Q: The target is a YHS domain protein from Rhodobacterales: MLHLRLKHALTGFGFAIFVGTALALSPASRAQADTIYISMQDGIAIGGYDPVSFHTADQPKKGAQDHALMWKGAVWLFHTAHNQSRFEANPRAYAPKFGGHCAYGIARGRVFDGNPMTWEIVDGHLYLFHTPRVEALWMAERTHMIQTAHQAWPDVLDKD

The starting minibinder is: QEEDEEFFKLKNKVFKVFFRLLKKFKSLKKGEKVELDEEEEEVLQLLKEAGEEAKKYSDEQREFITFMLRKIKAMKNGKLGSSDDDDQ

All structures and binding outcomes here are computed predictions, not measurements.

Do F64Y and D84G hurt or help binding? Binder F64, in helix 3, rests against target M70, while D84, in helix 4, has no steady partner.

A: They hurt badly in the prediction, leaving no reliable pose. The added hydroxyl may suit methionine's nonpolar surface poorly, or glycine may loosen helix 4.

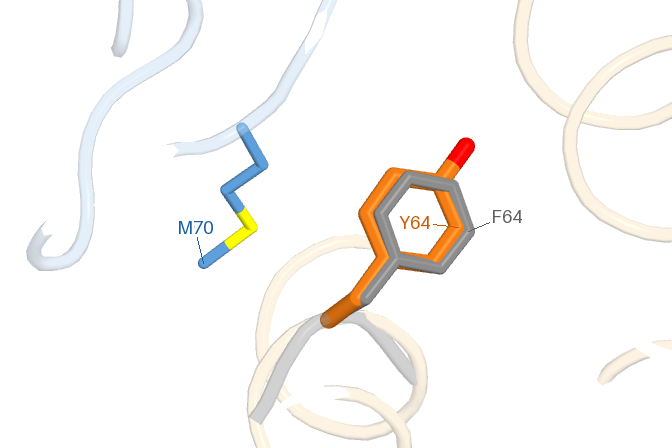
F64Y beside target M70 on the earlier pose, with the old side chain gray, the new orange and the target blue. In every panel, a dashed line is a polar contact in that particular model; the text goes by what most predictions agree on, which may be fewer bonds.

Q: Would E63M with S82Y weaken the binder's grip? E63, in helix 3, touches target M70; S82, in helix 4, makes no lasting contact.

A: No, binding should hold steady, so the start remains the working design. The pose differs, with M63 against target R142 and Y82 against target W119, apparently without advantage.

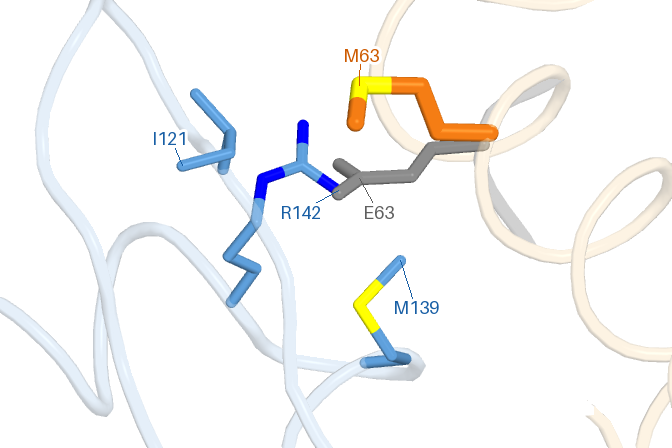
E63M on the new pose, with target I121, M139 and R142.

Q: Imagine K71Y with D84N. K71, in helix 3, only grazes target G43, and D84 has no partner. How would affinity compare?

A: Predicted affinity is higher, and both mutations enter the working design. In a shifted pose, Y71 lies against target D42 and G43 and hydrogen-bonds to D42's backbone, while binder F67 loses target V75. N84 has no steady contact here. A flat ring plausibly suits the exposed backbone around glycine, though this step cannot separate the two mutations.

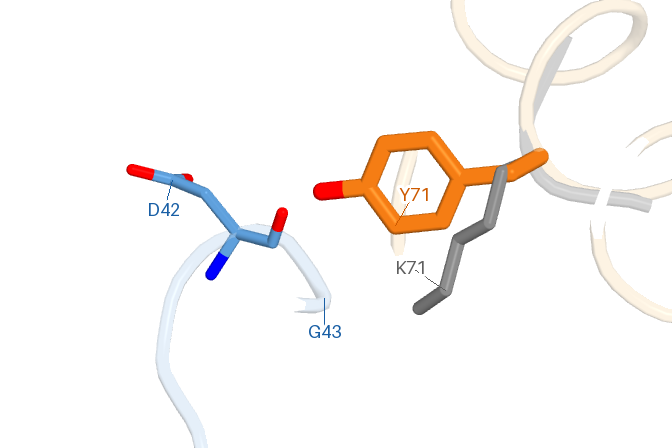
K71Y on the new pose, with target D42 and G43.

Q: Would R62A and E63R, in helix 3, be worth keeping? R62 has no regular partner; E63 touches target M70 and hydrogen-bonds to target G73's backbone.

A: No, predicted binding declines sharply, and no dependable pose emerges. Reversing the charge at 63 may disrupt those contacts, or R62 may support the binder's own fold.

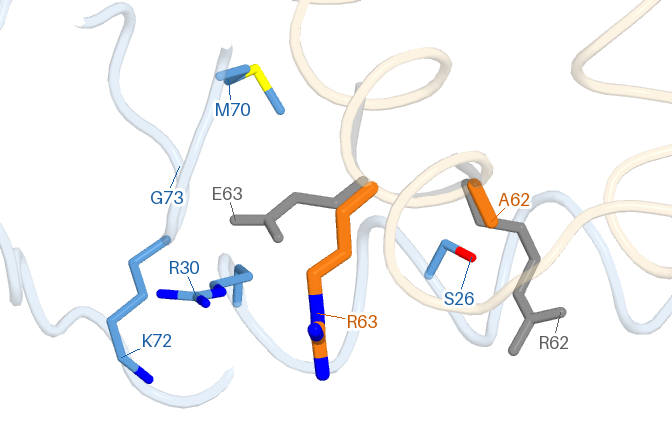
E63R and R62A on the earlier pose, with target residues including M70, K72 and G73.

Q: After G51F, in helix 2, and R62L, does the binder hold more or less tightly? Neither original residue steadily touches the target.

A: Far less tightly, the prediction suggests, with no settled placement. Direct contacts don't explain it. A bulky ring replacing glycine could strain the fold, and losing R62 is again a suspect.

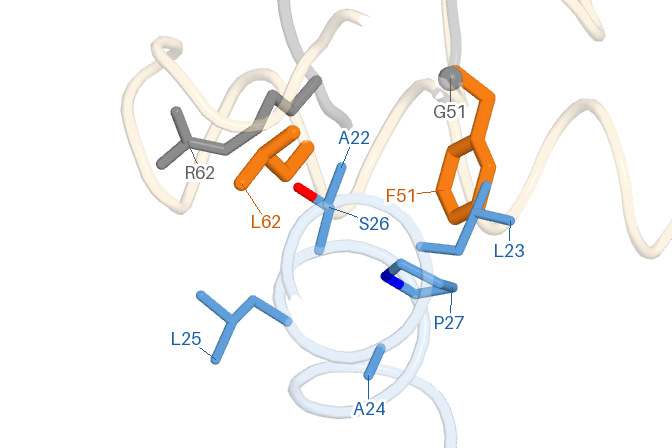
G51F and R62L on the earlier pose, with target A22 through P27.

Q: Could F18Y, L22K and T66M boost binding? In helix 1, F18 brushes target D42 and V75, and L22 leans on D42. T66, in helix 3, has no stable contact.

A: No, they are predicted to reduce it greatly, leaving the pose uncertain. Lysine might seem a match for aspartate, but losing leucine's packing could cost more. Any of the three could contribute.

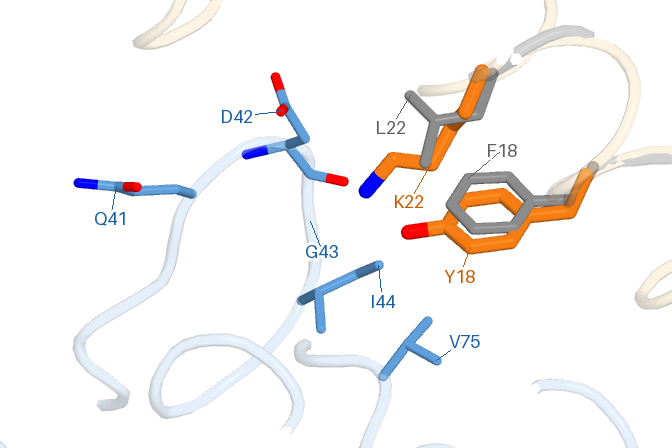
L22K and F18Y on the earlier pose, with target residues including D42, I44 and V75.

Q: Does F18Y hurt or help alongside K73L and S83L? K73, in helix 3, and S83, in helix 4, lack steady target contacts.

A: The combination helps predicted binding, and all three are carried forward. Y18 hydrogen-bonds to target D42's backbone and nestles against target I44 and V75. L83 grazes target I36, while L73 stays unengaged. As the pose shifts, binder F67 gains target G43 and V75, and binder L80 gains D42, although binder K26 loses its salt bridge to D42 and Y71 its backbone bond.

Tyrosine seems suited to this mixed surface, offering a ring to nonpolar side chains and a hydroxyl to the backbone. That points suspicion for the previous step toward L22K or T66M.

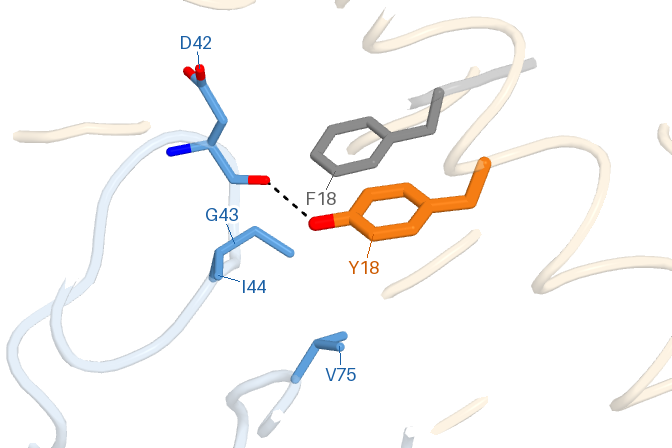
F18Y with target D42, G43, I44 and V75.

Q: Would K26H, in helix 1, and D87Q, in helix 4, hurt the grip? Neither position now has a consistent partner.

A: No, the modelled grip improves, and the working design takes both. H26 hydrogen-bonds to target D42, and Q87 brushes target T35, I36 and M40, while binder L22 slips off target I44. Histidine may fit beside D42 better than flexible lysine, and removing a negative charge from the acidic tail may also help.

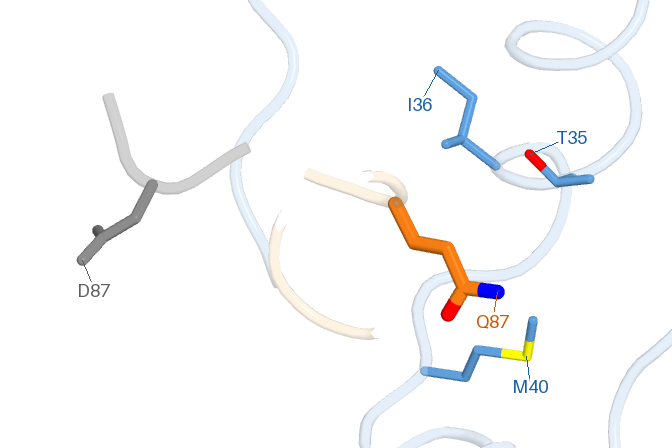
D87Q on the new pose, with target T35, I36 and M40.

Q: Suppose the binder differs only by E42K, in helix 2, and I72L, in helix 3, where neither residue engages the target. How would affinity compare?

A: Computed affinity is lower. Neither replacement finds a partner, and binder L22 even regains target I44, so the contacts leave the decline unexplained.

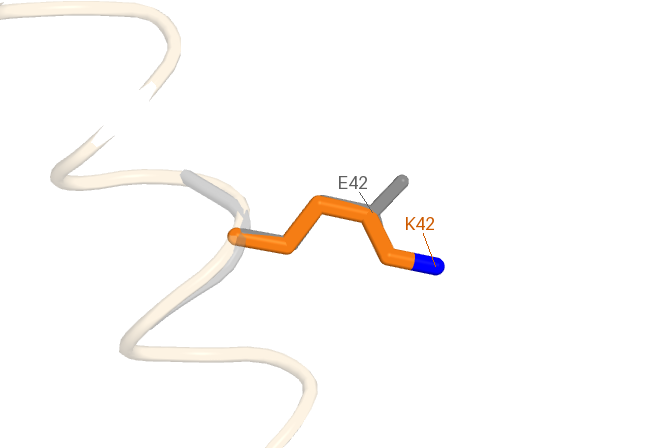
Binder mutation E42K on the new pose, with no target residue close enough to draw.

Q: Are E63D and R70Q, in helix 3, worth adopting? E63 sits against target M70; R70 has no steady contact.

A: Not especially; predicted binding barely changes, and neither is kept. The shorter D63 only skims M70, Q70 stays unengaged, and binder F67 gains target M40, perhaps offsetting the lost packing.

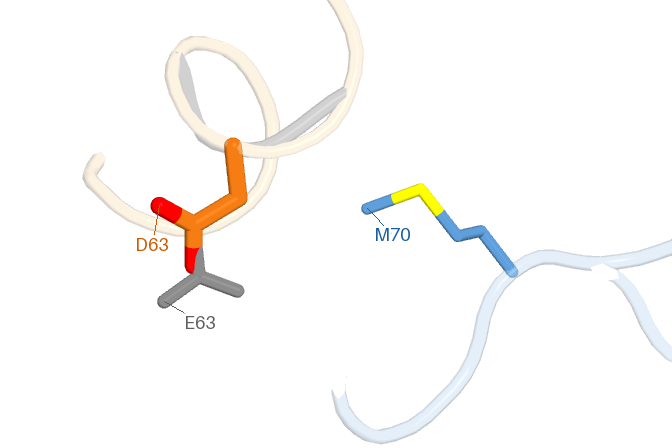
E63D on the new pose, with target M70.

Q: Is binding tighter or looser after E53N and M68F? E53 lies in a loop without a target partner, and M68, in helix 3, lightly touches target V75.

A: Looser, by the prediction. N53 remains unengaged, F68 presses against V75 and binder Q87 settles on target I36, but binder Y18 loses its packing with target I44 and V75. The new ring may displace a more useful one.

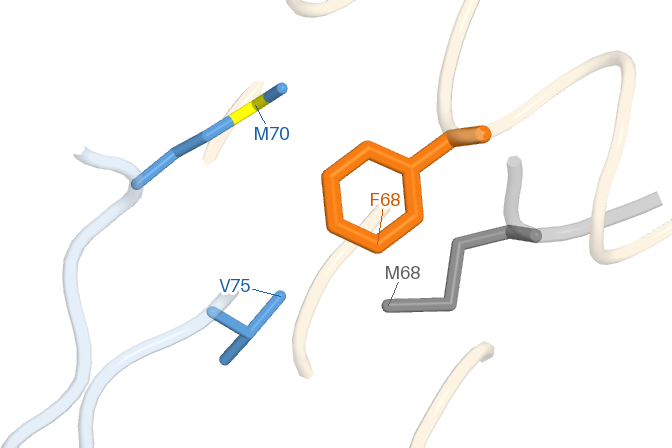
M68F with target M70 and V75.

Q: Could F8A and D86E strengthen binding? F8, in helix 1, makes no lasting contact; D86, in helix 4, grazes target I36.

A: No, binding is expected to stay level, so the working design stands. Neither replacement holds a contact, though binder Q87 packs against I36. Both positions appear peripheral.

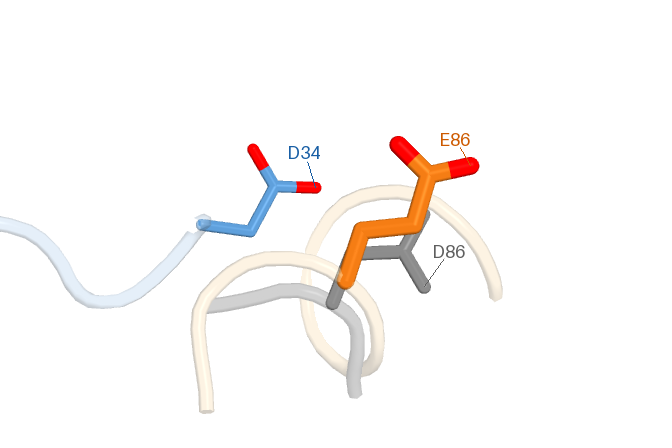
D86E with target D34.

Q: Do L22M and N84Q help or hurt? L22 touches target D42. N84 now rests on target Q41 and hydrogen-bonds to D42's backbone and side chain.

A: They hurt predicted binding severely. Both replacements touch D42, but Q84 lacks the hydrogen bonds and the Q41 contact. Glutamine's extra methylene probably misplaces the amide, though M22 may share the blame.

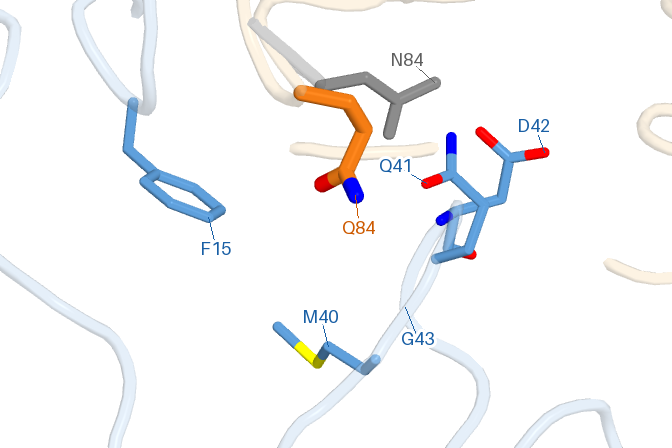
N84Q on the new pose, with target residues including Q41 and D42.

Q: Would N84Q weaken the grip if paired with F19V? F19, in helix 1, lies against target Q65, A68 and L77.

A: Yes, the computed grip is much weaker, with no trustworthy pose. Valine is probably too small to span that patch and is less favorable in helices, but N84Q could also account for the loss.

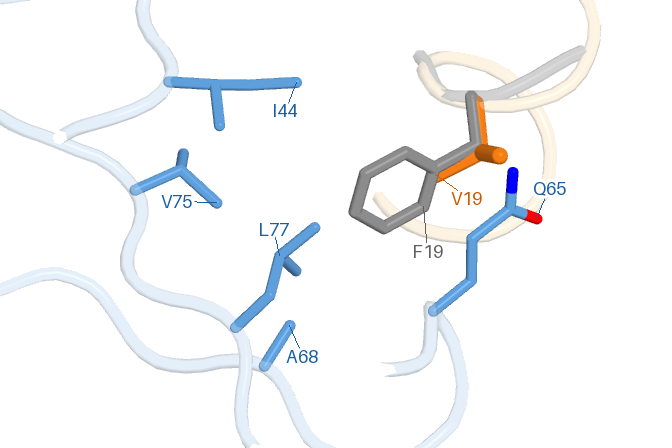
F19V on the earlier pose, with target residues including Q65, A68 and L77.

Q: Picture H26R with Y71E. H26 hydrogen-bonds to target D42, and Y71 covers target D42 and G43. What happens to affinity?

A: Predicted affinity is far lower, and the binder finds no convincing placement. Glutamate removes the ring and puts negative charge near D42, which likely repels it. Arginine may also be too long to replace histidine.

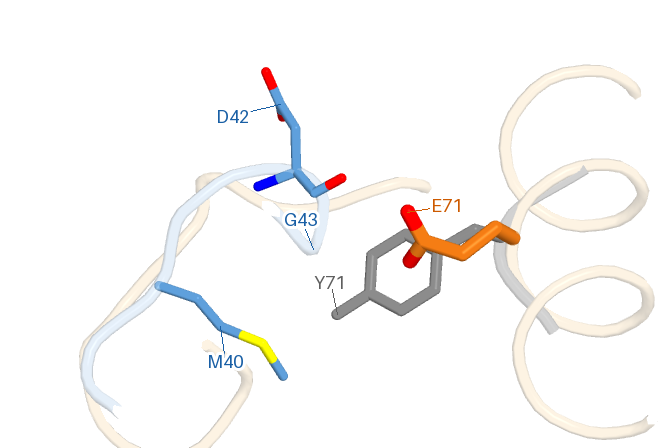
Y71E on the earlier pose, with target M40, D42 and G43.

Q: Would F25Q and F67L be worth keeping? F25, in helix 1, has no steady partner; F67, in helix 3, spans target G43, M70, G73 and V75.

A: No, modelled binding falls steeply. L67 retains only M70 and G73. Q25 hydrogen-bonds to target D42, but binder H26 and Y71 lose their hold on it. New contacts, including binder M68 against target M70 and a bond from Y71 to G73's backbone, don't compensate. Leucine may be too small to bridge the site, or losing F25 may disturb the fold.

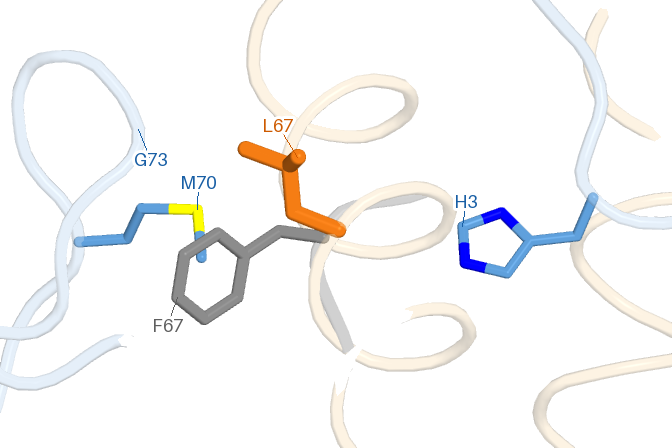
F67L on the new pose, with target H3, M70 and G73.

Q: Which design comes out best overall?

A: The working design carrying F18Y, K26H, K71Y, K73L, S83L, D84N and D87Q has a confidently modelled interface and is predicted to bind far better than the start: QEEDEEFFKLKNKVFKVYFRLLKKFHSLKKGEKVELDEEEEEVLQLLKEAGEEAKKYSDEQREFITFMLRYILAMKNGKLGSLNDDQQ

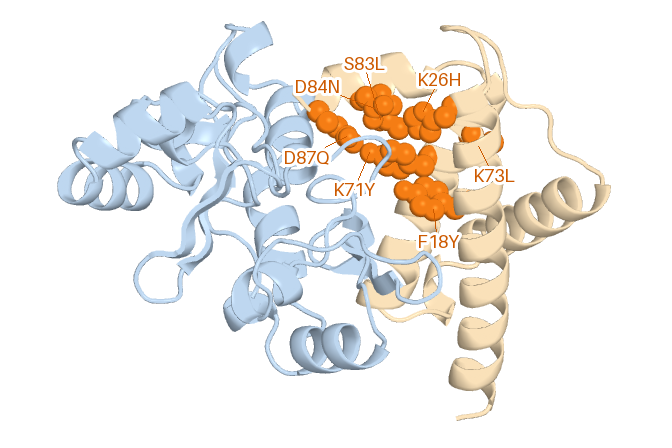
The final complex, with the target pale blue, the binder pale orange and side chains that differ from the start as orange spheres.

Q: What does this target want from a binder?

A: The predictions favor aromatic rings over the target's largely nonpolar strands: binder F15 on A68, L69 and V75, binder F19 on A68 and L77, binder F64 on M70, and binder F67 reaching from M70 and V75 to the loop at G43. Binder E63 also touches M70 but tolerates some substitution.

They also favor surrounding target D42, with hydrogen bonds from the binder's Y18 hydroxyl, H26 imidazole and short N84 amide, and packing from its L22, Y71 and L80.

Because mutations come in groups, the cautions are inferences: avoid shrinking binder F19 or F67, lengthening N84, crowding Y18, adding a hydroxyl at 64 or placing an acid at 71. Replacing L22 or R62 also looks risky, even though R62 has no steady target contact.